# Designing a minibinder for a Roadblock/LAMTOR2 domain-containing protein

How does a small protein grip a surface that is partly oily and partly polar? The site on our target, a Roadblock/LAMTOR2 domain-containing protein, combines helices rich in hydrophobic side chains with a strand edge flanked by charges. Covering the helices shields nonpolar surface from water, while covering the edge means replacing the hydrogen bonds that water provides.

The target sequence: MIQSILVCDSQGYPFYSKTMDPKLGELDPTIFSGLISAIGLIGKQLFKEDIAKISYGEAYEIVIITKELFGDDKLIYFVFIIEGDVDLKLMKQISTNIFIETKHVLKDPSAAKIDIKTKLDKLLSNLG

The starting minibinder, 63 residues long: NRYLVRVPGEDELRELDFLAEVDVPSVPAEVASEPLLELESGNRYVVAFDGGRAVVYELERRQ

Predicted structure:
């Protein structure tokens, strides 16, 4: 089950944050952005992979899907906090669809936040 | 080279093969305990953060 979704860039700018289970509270992107960027960078640079999952031995796992915005040397991270088995294909579909639909405004962070929120909130409401 | 590394979810240190060091953004101490990294391939690694560097150790290969 997807518990939280965060979308941010390699500098830690948060485009989107949503917690699906109100008992978990909100993610603090200022604390996690460094970790997310570090893991995304390791996956991309060292392993040439866009998808990395991390755990600390707890029931929750963090899935990081990295998208590259060509021409700007900018990485965009789609971050999912999950509990139990979650279909990786679903997380890939969400991140790919939102990235494709919003990439034209990602150079304008304020406009990108609005566009991502509109489209991702709608997509998530249709899943439930 | 092999190093004694703390693996998440385990009490004892394990000897793991060093794989690489990567320059990364600084990771706050609150989340810097050595996470277990799993790639889409299923390969698993332990990542240790040290002041703008991440040291990566091989834990398990898929299969």
């Amino acid at each position: 089950m997807i518990q939280s979704i965060l979308v941010c860039d390699s500098q830690g700018y948060p485009f989107y944050s949503k917690t699906m289970d109100p008992k978990l509270g909100e993610l603090d992107p200022t604390i996690f952005s460094g970790l997310i960027s570090a893991i995304g960078l390791i996956g991309k640079q060292l392993f040439k992979e866009d998808i990395a999952k991390i755990s600390y031995g707890e029931a929750y796992e963090i899935v990081i899907i990295t998208k590259e915005l060509f021409g700007d040397d900018k990485l965009i991270y789609f971050v999912f906090i999950i509990e139990g088995d979650v279909d990786l294909k679903l997380m890939k579909q969400i991140s790919t669809n939102i990235f494709i639909e919003t990439k034209h405004v990602l150079k304008d962070p304020s406009a990108a936040k609005i566009d991502i929120k509109t489209k991702l909130d709608k997509l998530l409401s249709n899943l439930g | 080279n092999r190093y004694l590394v703390r693996v998440p979810g385990e009490d004892e240190l394990r000897e793991l093969d060093f794989l690489a060091e990567v320059d990364v953004p600084s990771v706050p101490a609150e989340v810097a305990s050595e996470p277990l990294l799993e790639l889409e391939s299923g390969n698993r690694y332990v990542v240790a953060f040290d002041g703008g560097r991440a040291v990566v150790y091989e834990l398990e290969r898929r299969q």

At the start, binder Leu36 and Glu38, in the fourth strand, pair their backbones with target Ser55 and Lys53. Binder Ala20, Val22, Phe49 and Val56 are among the residues lying against the target's helices. Each step makes one or more substitutions in the best design so far. Every structure and binding effect here comes from computation, and none has been measured.

## The paired strand and the loop after it

Q: Would the E40R variant be a stronger or a weaker candidate for binding the target?

A: Far weaker, the prediction says. Binder Glu40 makes a backbone hydrogen bond with target Glu49, rests against target Ile51 and Leu88, and forms a salt bridge with target Lys92. Arginine would put a positive charge beside that lysine, a plausible cause, although the variant cannot be placed reliably on the target. Glu40 stays.

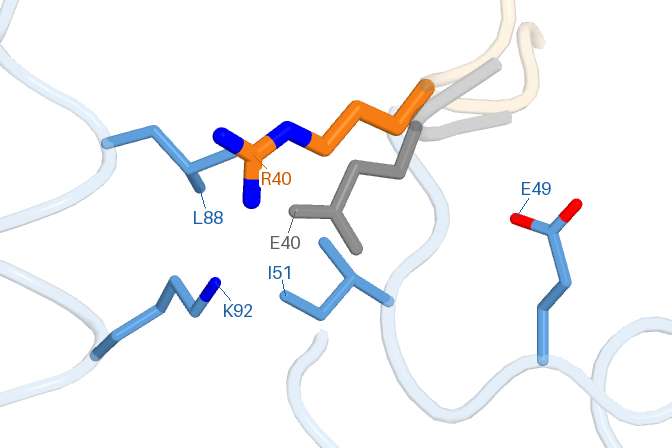
E40R is laid onto the earlier design's pose, with the old side chain gray, the new one orange, and target Glu49, Ile51, Leu88 and Lys92 blue. Each close-up shows one of several predicted models, with close polar atoms joined by dashes; only those that persist from model to model count as bonds in the text.

Q: Does the L36S variant bind more tightly than the best design so far?

A: Yes, it is predicted to bind more tightly. Binder Ser36 keeps leucine's backbone pairing with target Ser55 and adds a hydrogen bond from its hydroxyl to that residue's backbone. This may secure the strand edge, and L36S is carried forward.

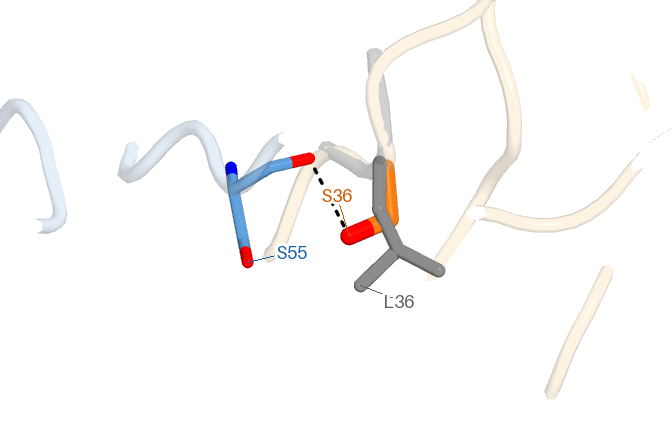
L36S is shown beside target Ser55.

Q: What would you expect L39T to do to the strength of binding, if anything?

A: The expected effect is a large weakening. Binder Leu39 touches target Phe47, Glu49 and Ala52. The shorter threonine keeps the first two and hydrogen bonds to Glu49, but both it and binder Leu37 lose Ala52, and binder Ser36 loses its added hydrogen bond. The new bond apparently fails to repay these losses, so Leu39 stays.

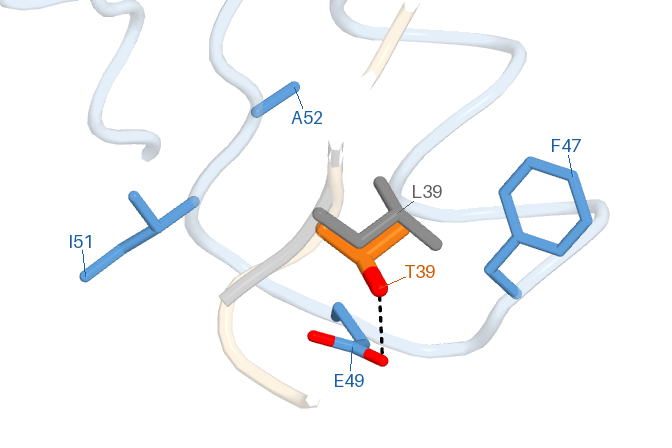
L39T is shown with target Phe47, Glu49, Ile51 and Ala52.

Q: Would P35V/S36I/L39T make a stronger or a weaker candidate?

A: Stronger, as modelled, and all three substitutions are kept. Binder Val35 retains proline's contact with target Ile54 but gives up target Tyr56. Binder Ile36 keeps only the backbone pairing with target Ser55, and Thr39 again bonds to target Glu49. Farther off, binder Ser26 gains hydrogen bonds to target Gly34 and Ser37, while some contacts with the helices lapse. Valine, isoleucine and threonine all branch at the beta carbon and favor strands, so together they may shape this segment better.

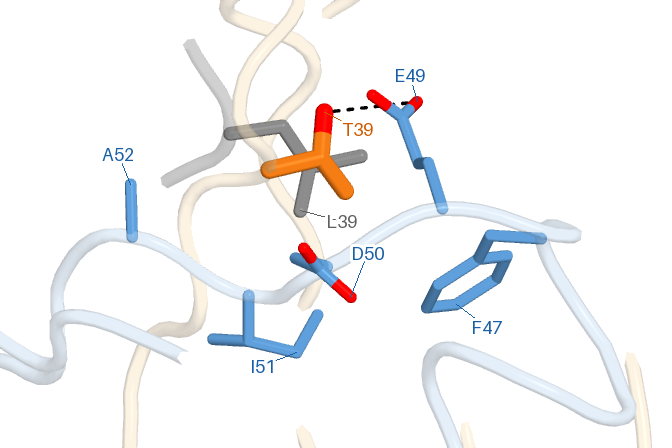
L39T is shown with target Phe47 and Glu49 through Ala52.

## The helical face and the surrounding loops

Q: Does S26H/S41K bind more tightly than the best design so far?

A: No, less tightly in the prediction. Binder His26 loses serine's bonds to target Gly34 and Ser37. Binder Lys41 keeps a backbone bond with target Glu49 and leans against it, but loses the hydroxyl's bond, and binder Thr39 leaves target Phe47. Small hydroxyls may fit these spots better, though we cannot divide the blame. Both serines stay.

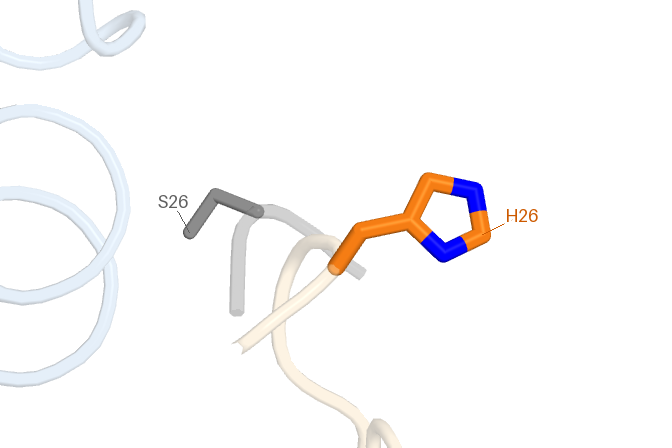
S26H is shown with the old binder laid onto the new pose and no target residue near enough to draw.

Q: How would you expect V22L to affect binding?

A: It probably weakens it, according to the model. Binder Val22 only grazes target Leu46 in this design, whereas leucine reaches target Ile42. Other contacts appear, including a salt bridge from binder Arg6 to target Glu58, but binder Pro8 leaves target Tyr56 and binder Ser26 leaves target Gly34. The extra bulk may shift how the binder sits. We keep Val22.

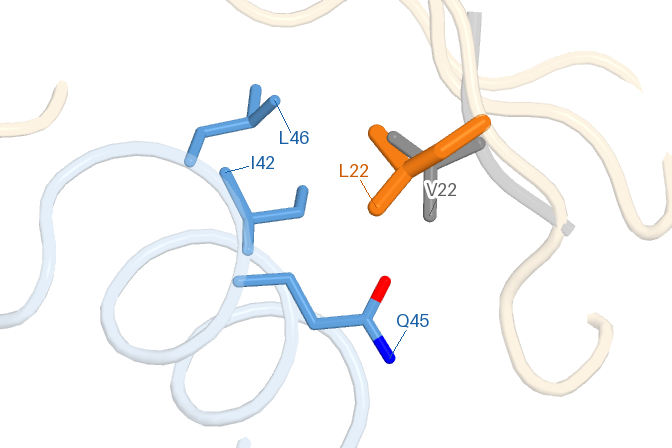
V22L is shown with target Ile42, Gln45 and Leu46.

Q: Is A20R a stronger or a weaker candidate?

A: Far weaker, by computation. Like alanine, binder Arg20 touches target Leu46, while binder Pro8 loses target Tyr56. A long, charged side chain may be awkward beside this nonpolar patch with its present neighbors, but the contacts hardly explain so large a drop. Ala20 stays.

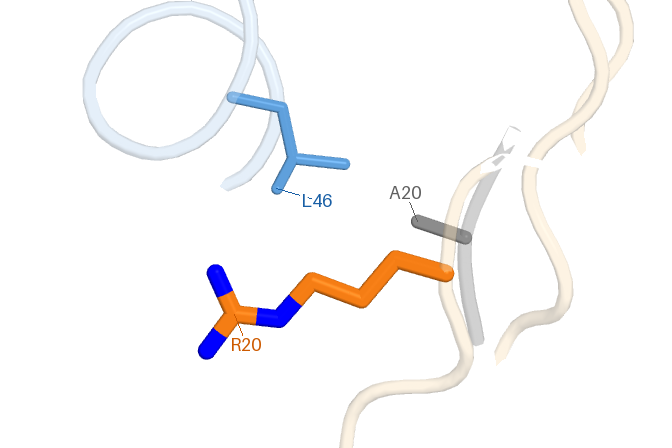
A20R is shown beside target Leu46.

Q: Does A29D tighten the binder's hold on the target?

A: No, the predicted hold is much looser. Neither alanine nor aspartate at this binder position makes lasting contact with the target. Yet binder Pro8 and Ser26 lose target Tyr56 and Gly34, as binder Leu19, Val24 and Pro25 gain contacts on the helices. An indirect effect on the loop's shape is possible. Ala29 stays.

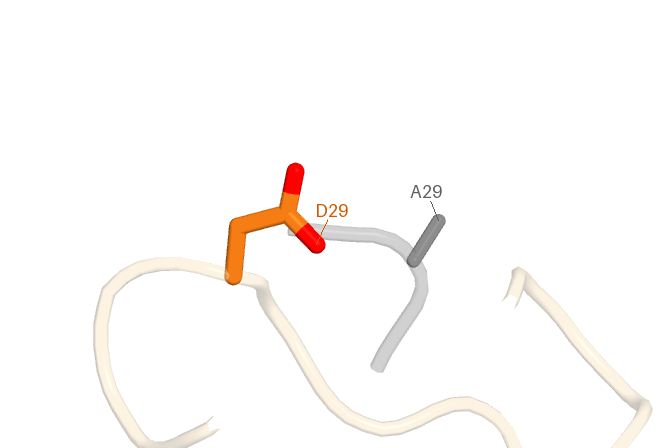
A29D is shown with the old binder laid onto the new pose and no target residue within drawing range.

Q: What, if anything, should P8S do to binding?

A: It is expected to weaken it greatly. Binder Pro8 lays its ring against target Tyr56, a favorable kind of contact for an aromatic side chain. Serine instead bonds to the backbone of target Gly57, and binder Ser26 loses its bonds to target Gly34 and Ser37. Proline's nonpolar surface, its stiffness or both may matter, and we keep it.

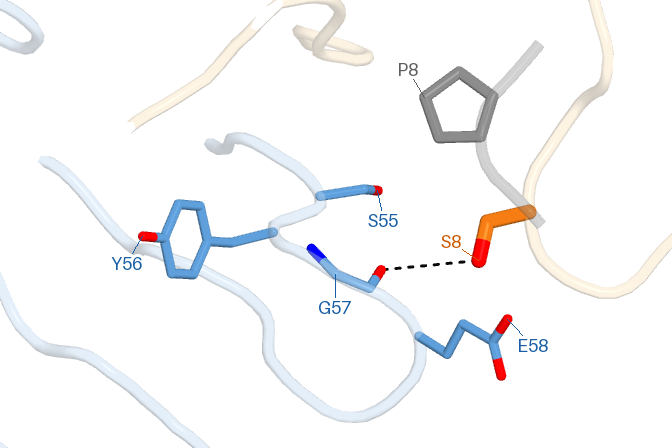
P8S is shown with target Ser55, Tyr56, Gly57 and Glu58.

## The strand edge and the neighboring helix

Q: Would the reversal T39L give a stronger or a weaker candidate?

A: Weaker, it seems from the prediction. Binder Leu39 touches target Phe47, Glu49 and Ile51 but cannot make threonine's side-chain bond to Glu49. Threonine was the poorer choice alongside binder Pro35 and Ser36, even with that bond, so its value appears to depend on the rest of the strand. Thr39 stays.

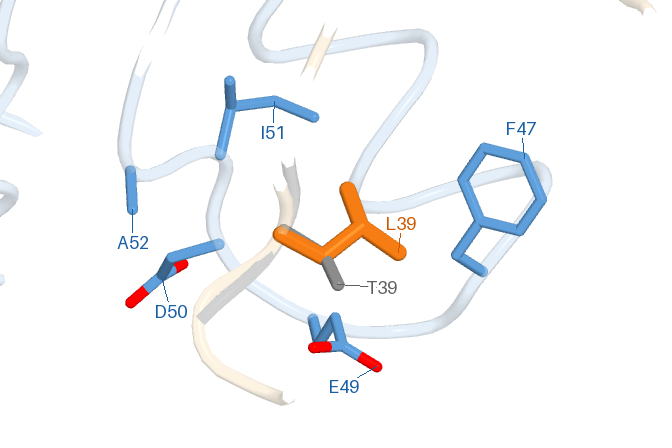
T39L is shown with target Phe47 and Glu49 through Ala52.

Q: Does S33I/I36L/T39L bind more tightly than the best design so far?

A: No, less tightly, as computed. Binder Ile33 reaches target Leu35 and Tyr56, where serine had no stable contact, and binder Leu36 adds side-chain contact with target Ser55. However, binder position 39 loses its bond to target Glu49, binder Pro8 leaves Tyr56, and binder Asp11 nears the similarly charged target Glu58. Since T39L is unfavorable alone, we cannot judge the other two. None is kept.

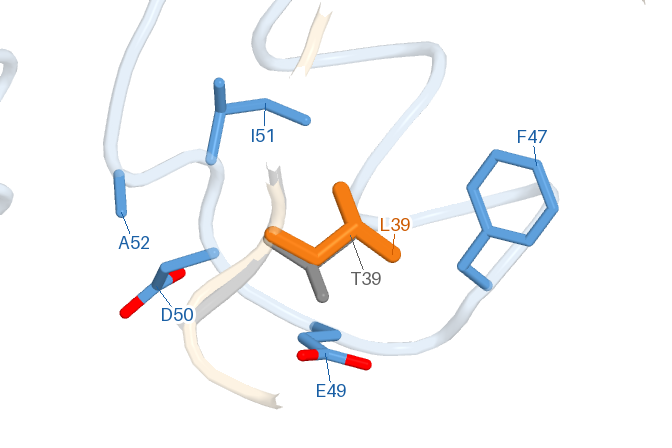
T39L, one of this step's substitutions, is shown with target Phe47 and Glu49 through Ala52.

Q: What would you expect from A20R/V22L?

A: Probably no real change, since predicted binding is about the same. Binder Arg20 still touches target Leu46, and binder Leu22 reaches target Ile42. Binder Val47 and Val56 also meet Ile42, with Val56 leaving target Phe47. Each substitution hurt alone, so this repacking may let them accommodate each other. The pair is not carried forward.

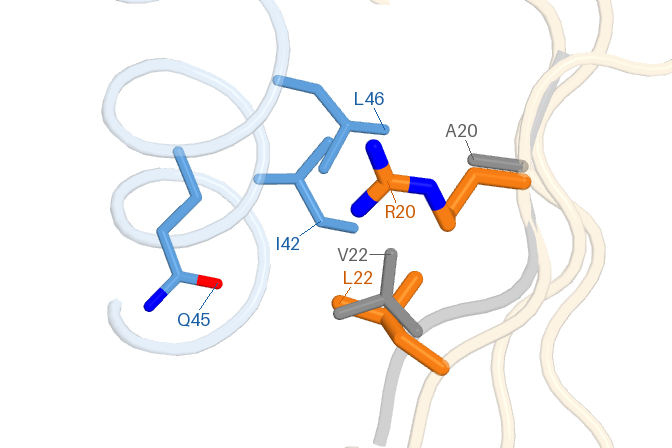
A20R and V22L are shown with target Ile42, Gln45 and Leu46.

Q: Would E38R be a stronger or a weaker candidate?

A: Far weaker, in the model. Binder Glu38 pairs with the backbone of target Ala52 and Lys53 and lies along the lysine. Arginine preserves the pairing but brings two positive charges together, and binder Pro8 and Ser26 lose target Tyr56 and Gly34. Repulsion is the likely cause. Glu38 stays.

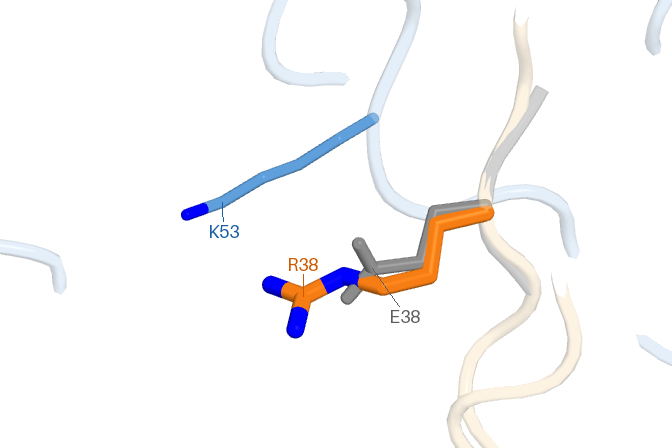
E38R is shown beside target Lys53.

Q: Does L13P/S33V bind more tightly than the best design so far?

A: Yes, the prediction is tighter binding. Binder Val33 settles against target Tyr56, which serine did not hold, while position 13 has no lasting target contact as leucine or proline. Valine may help cover the aromatic ring and proline may stiffen its loop, but this step cannot separate their effects. Both are carried forward.

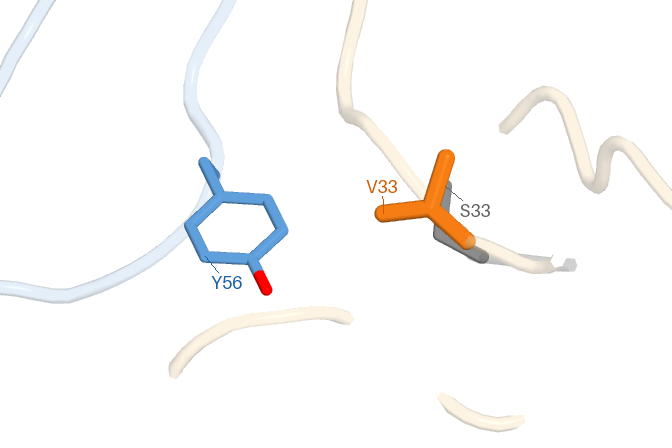
S33V is shown beside target Tyr56.

## Around target Ile42 and Leu46

Q: What should V22L/A29D do to the strength of binding?

A: It is predicted to weaken it sharply. Binder Val22 now sits against target Ile42, which leucine only brushes, and binder Asp29 finds no stable partner. Despite some gains elsewhere, binder Ile36 loses its backbone pairing with target Ser55, and binder Pro8 and Leu37 lose target Tyr56 and Ile51. The paired strand seems disturbed, and neither substitution is kept.

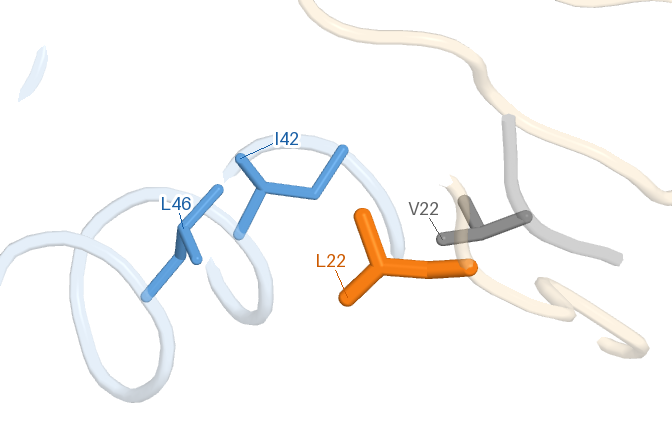
V22L, made together with A29D, is shown with target Ile42 and Leu46.

Q: Would V22L alone now make a stronger or a weaker candidate?

A: Neither; it is modelled as about equivalent. Binder Leu22 touches target Ile42 just as valine does, and no other contact changes. This points to Asp29 as the source of the previous step's loss. With nothing gained, Val22 stays.

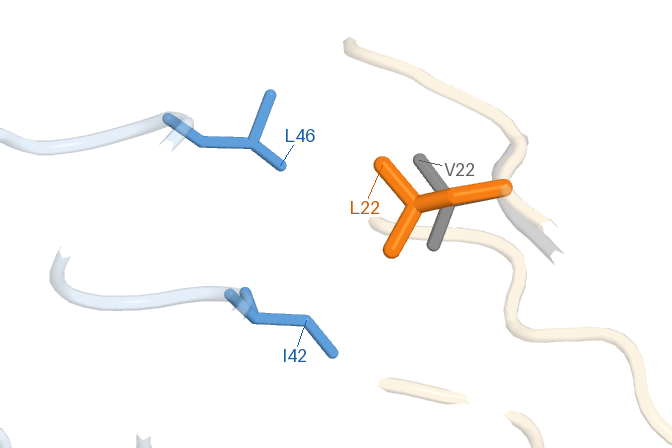
V22L is shown with target Ile42 and Leu46.

Q: Does A20R/V22L/A29D bind more tightly than the best design so far?

A: No, far less tightly, by prediction. Binder Arg20 keeps target Leu46, Leu22 only skims target Ile42, and Asp29 remains without a partner. The binder again loses its pairing with target Ser55 and the contact of its Pro8 with target Tyr56, while its Glu40 approaches the negative target Glu49. Asp29 is the likeliest culprit, since every variant carrying it fares far worse. None of the three is kept.

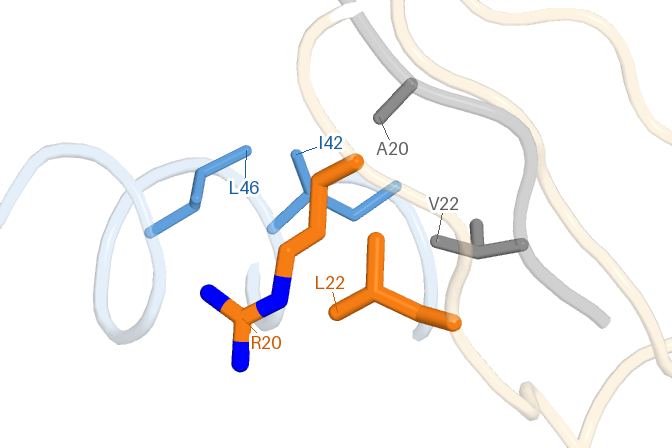
A20R and V22L are shown with target Ile42 and Leu46.

## The whole interface

The best design overall carries L13P/S33V/P35V/L36I/L39T. It is predicted to bind far better than the start, and its interface is modelled with confidence.

Its sequence: NRYLVRVPGEDEPRELDFLAEVDVPSVPAEVAVEVILETESGNRYVVAFDGGRAVVYELERRQ

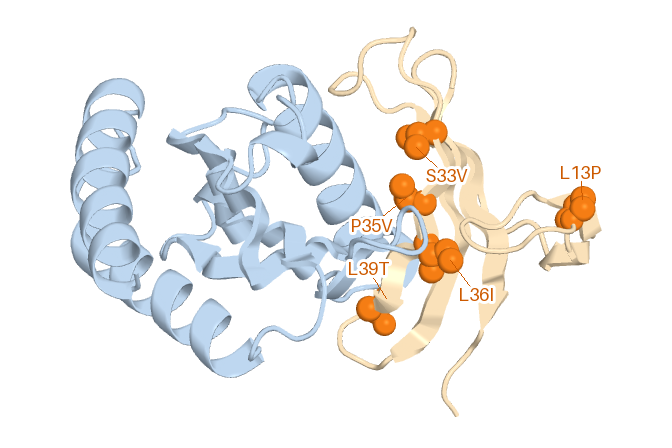
The final complex shows the target in pale blue and the binder in pale orange, with side chains that differ from the start as orange spheres.

What, then, does this target want? The predictions favor a binder strand whose positions 36 and 38 pair with target Ser55, Lys53 and Ala52. They favor Val35, Ile36 and Thr39 as a set, with Leu37 covering target Ile39, Ile51 and Ile54. Glutamate is preferred to arginine at binder positions 38 and 40, and the small hydroxyls of binder Ser26 and Ser41 supply hydrogen bonds to target Gly34 and Glu49.

Around that strand, the favored surface is largely nonpolar. Binder Pro8 and Val33 meet target Tyr56, while binder Ala20, Val22, Val24, Val27, Tyr45, Phe49 and Val56 cover the helices. Larger residues at binder positions 20 and 22 at best break even.

The predictions argue against arginine at binder positions 38 and 40, aspartate at 29 and serine at 8. They also favor judging each substitution among its neighbors, since the same threonine at position 39 can hurt in one version of the strand and help in another.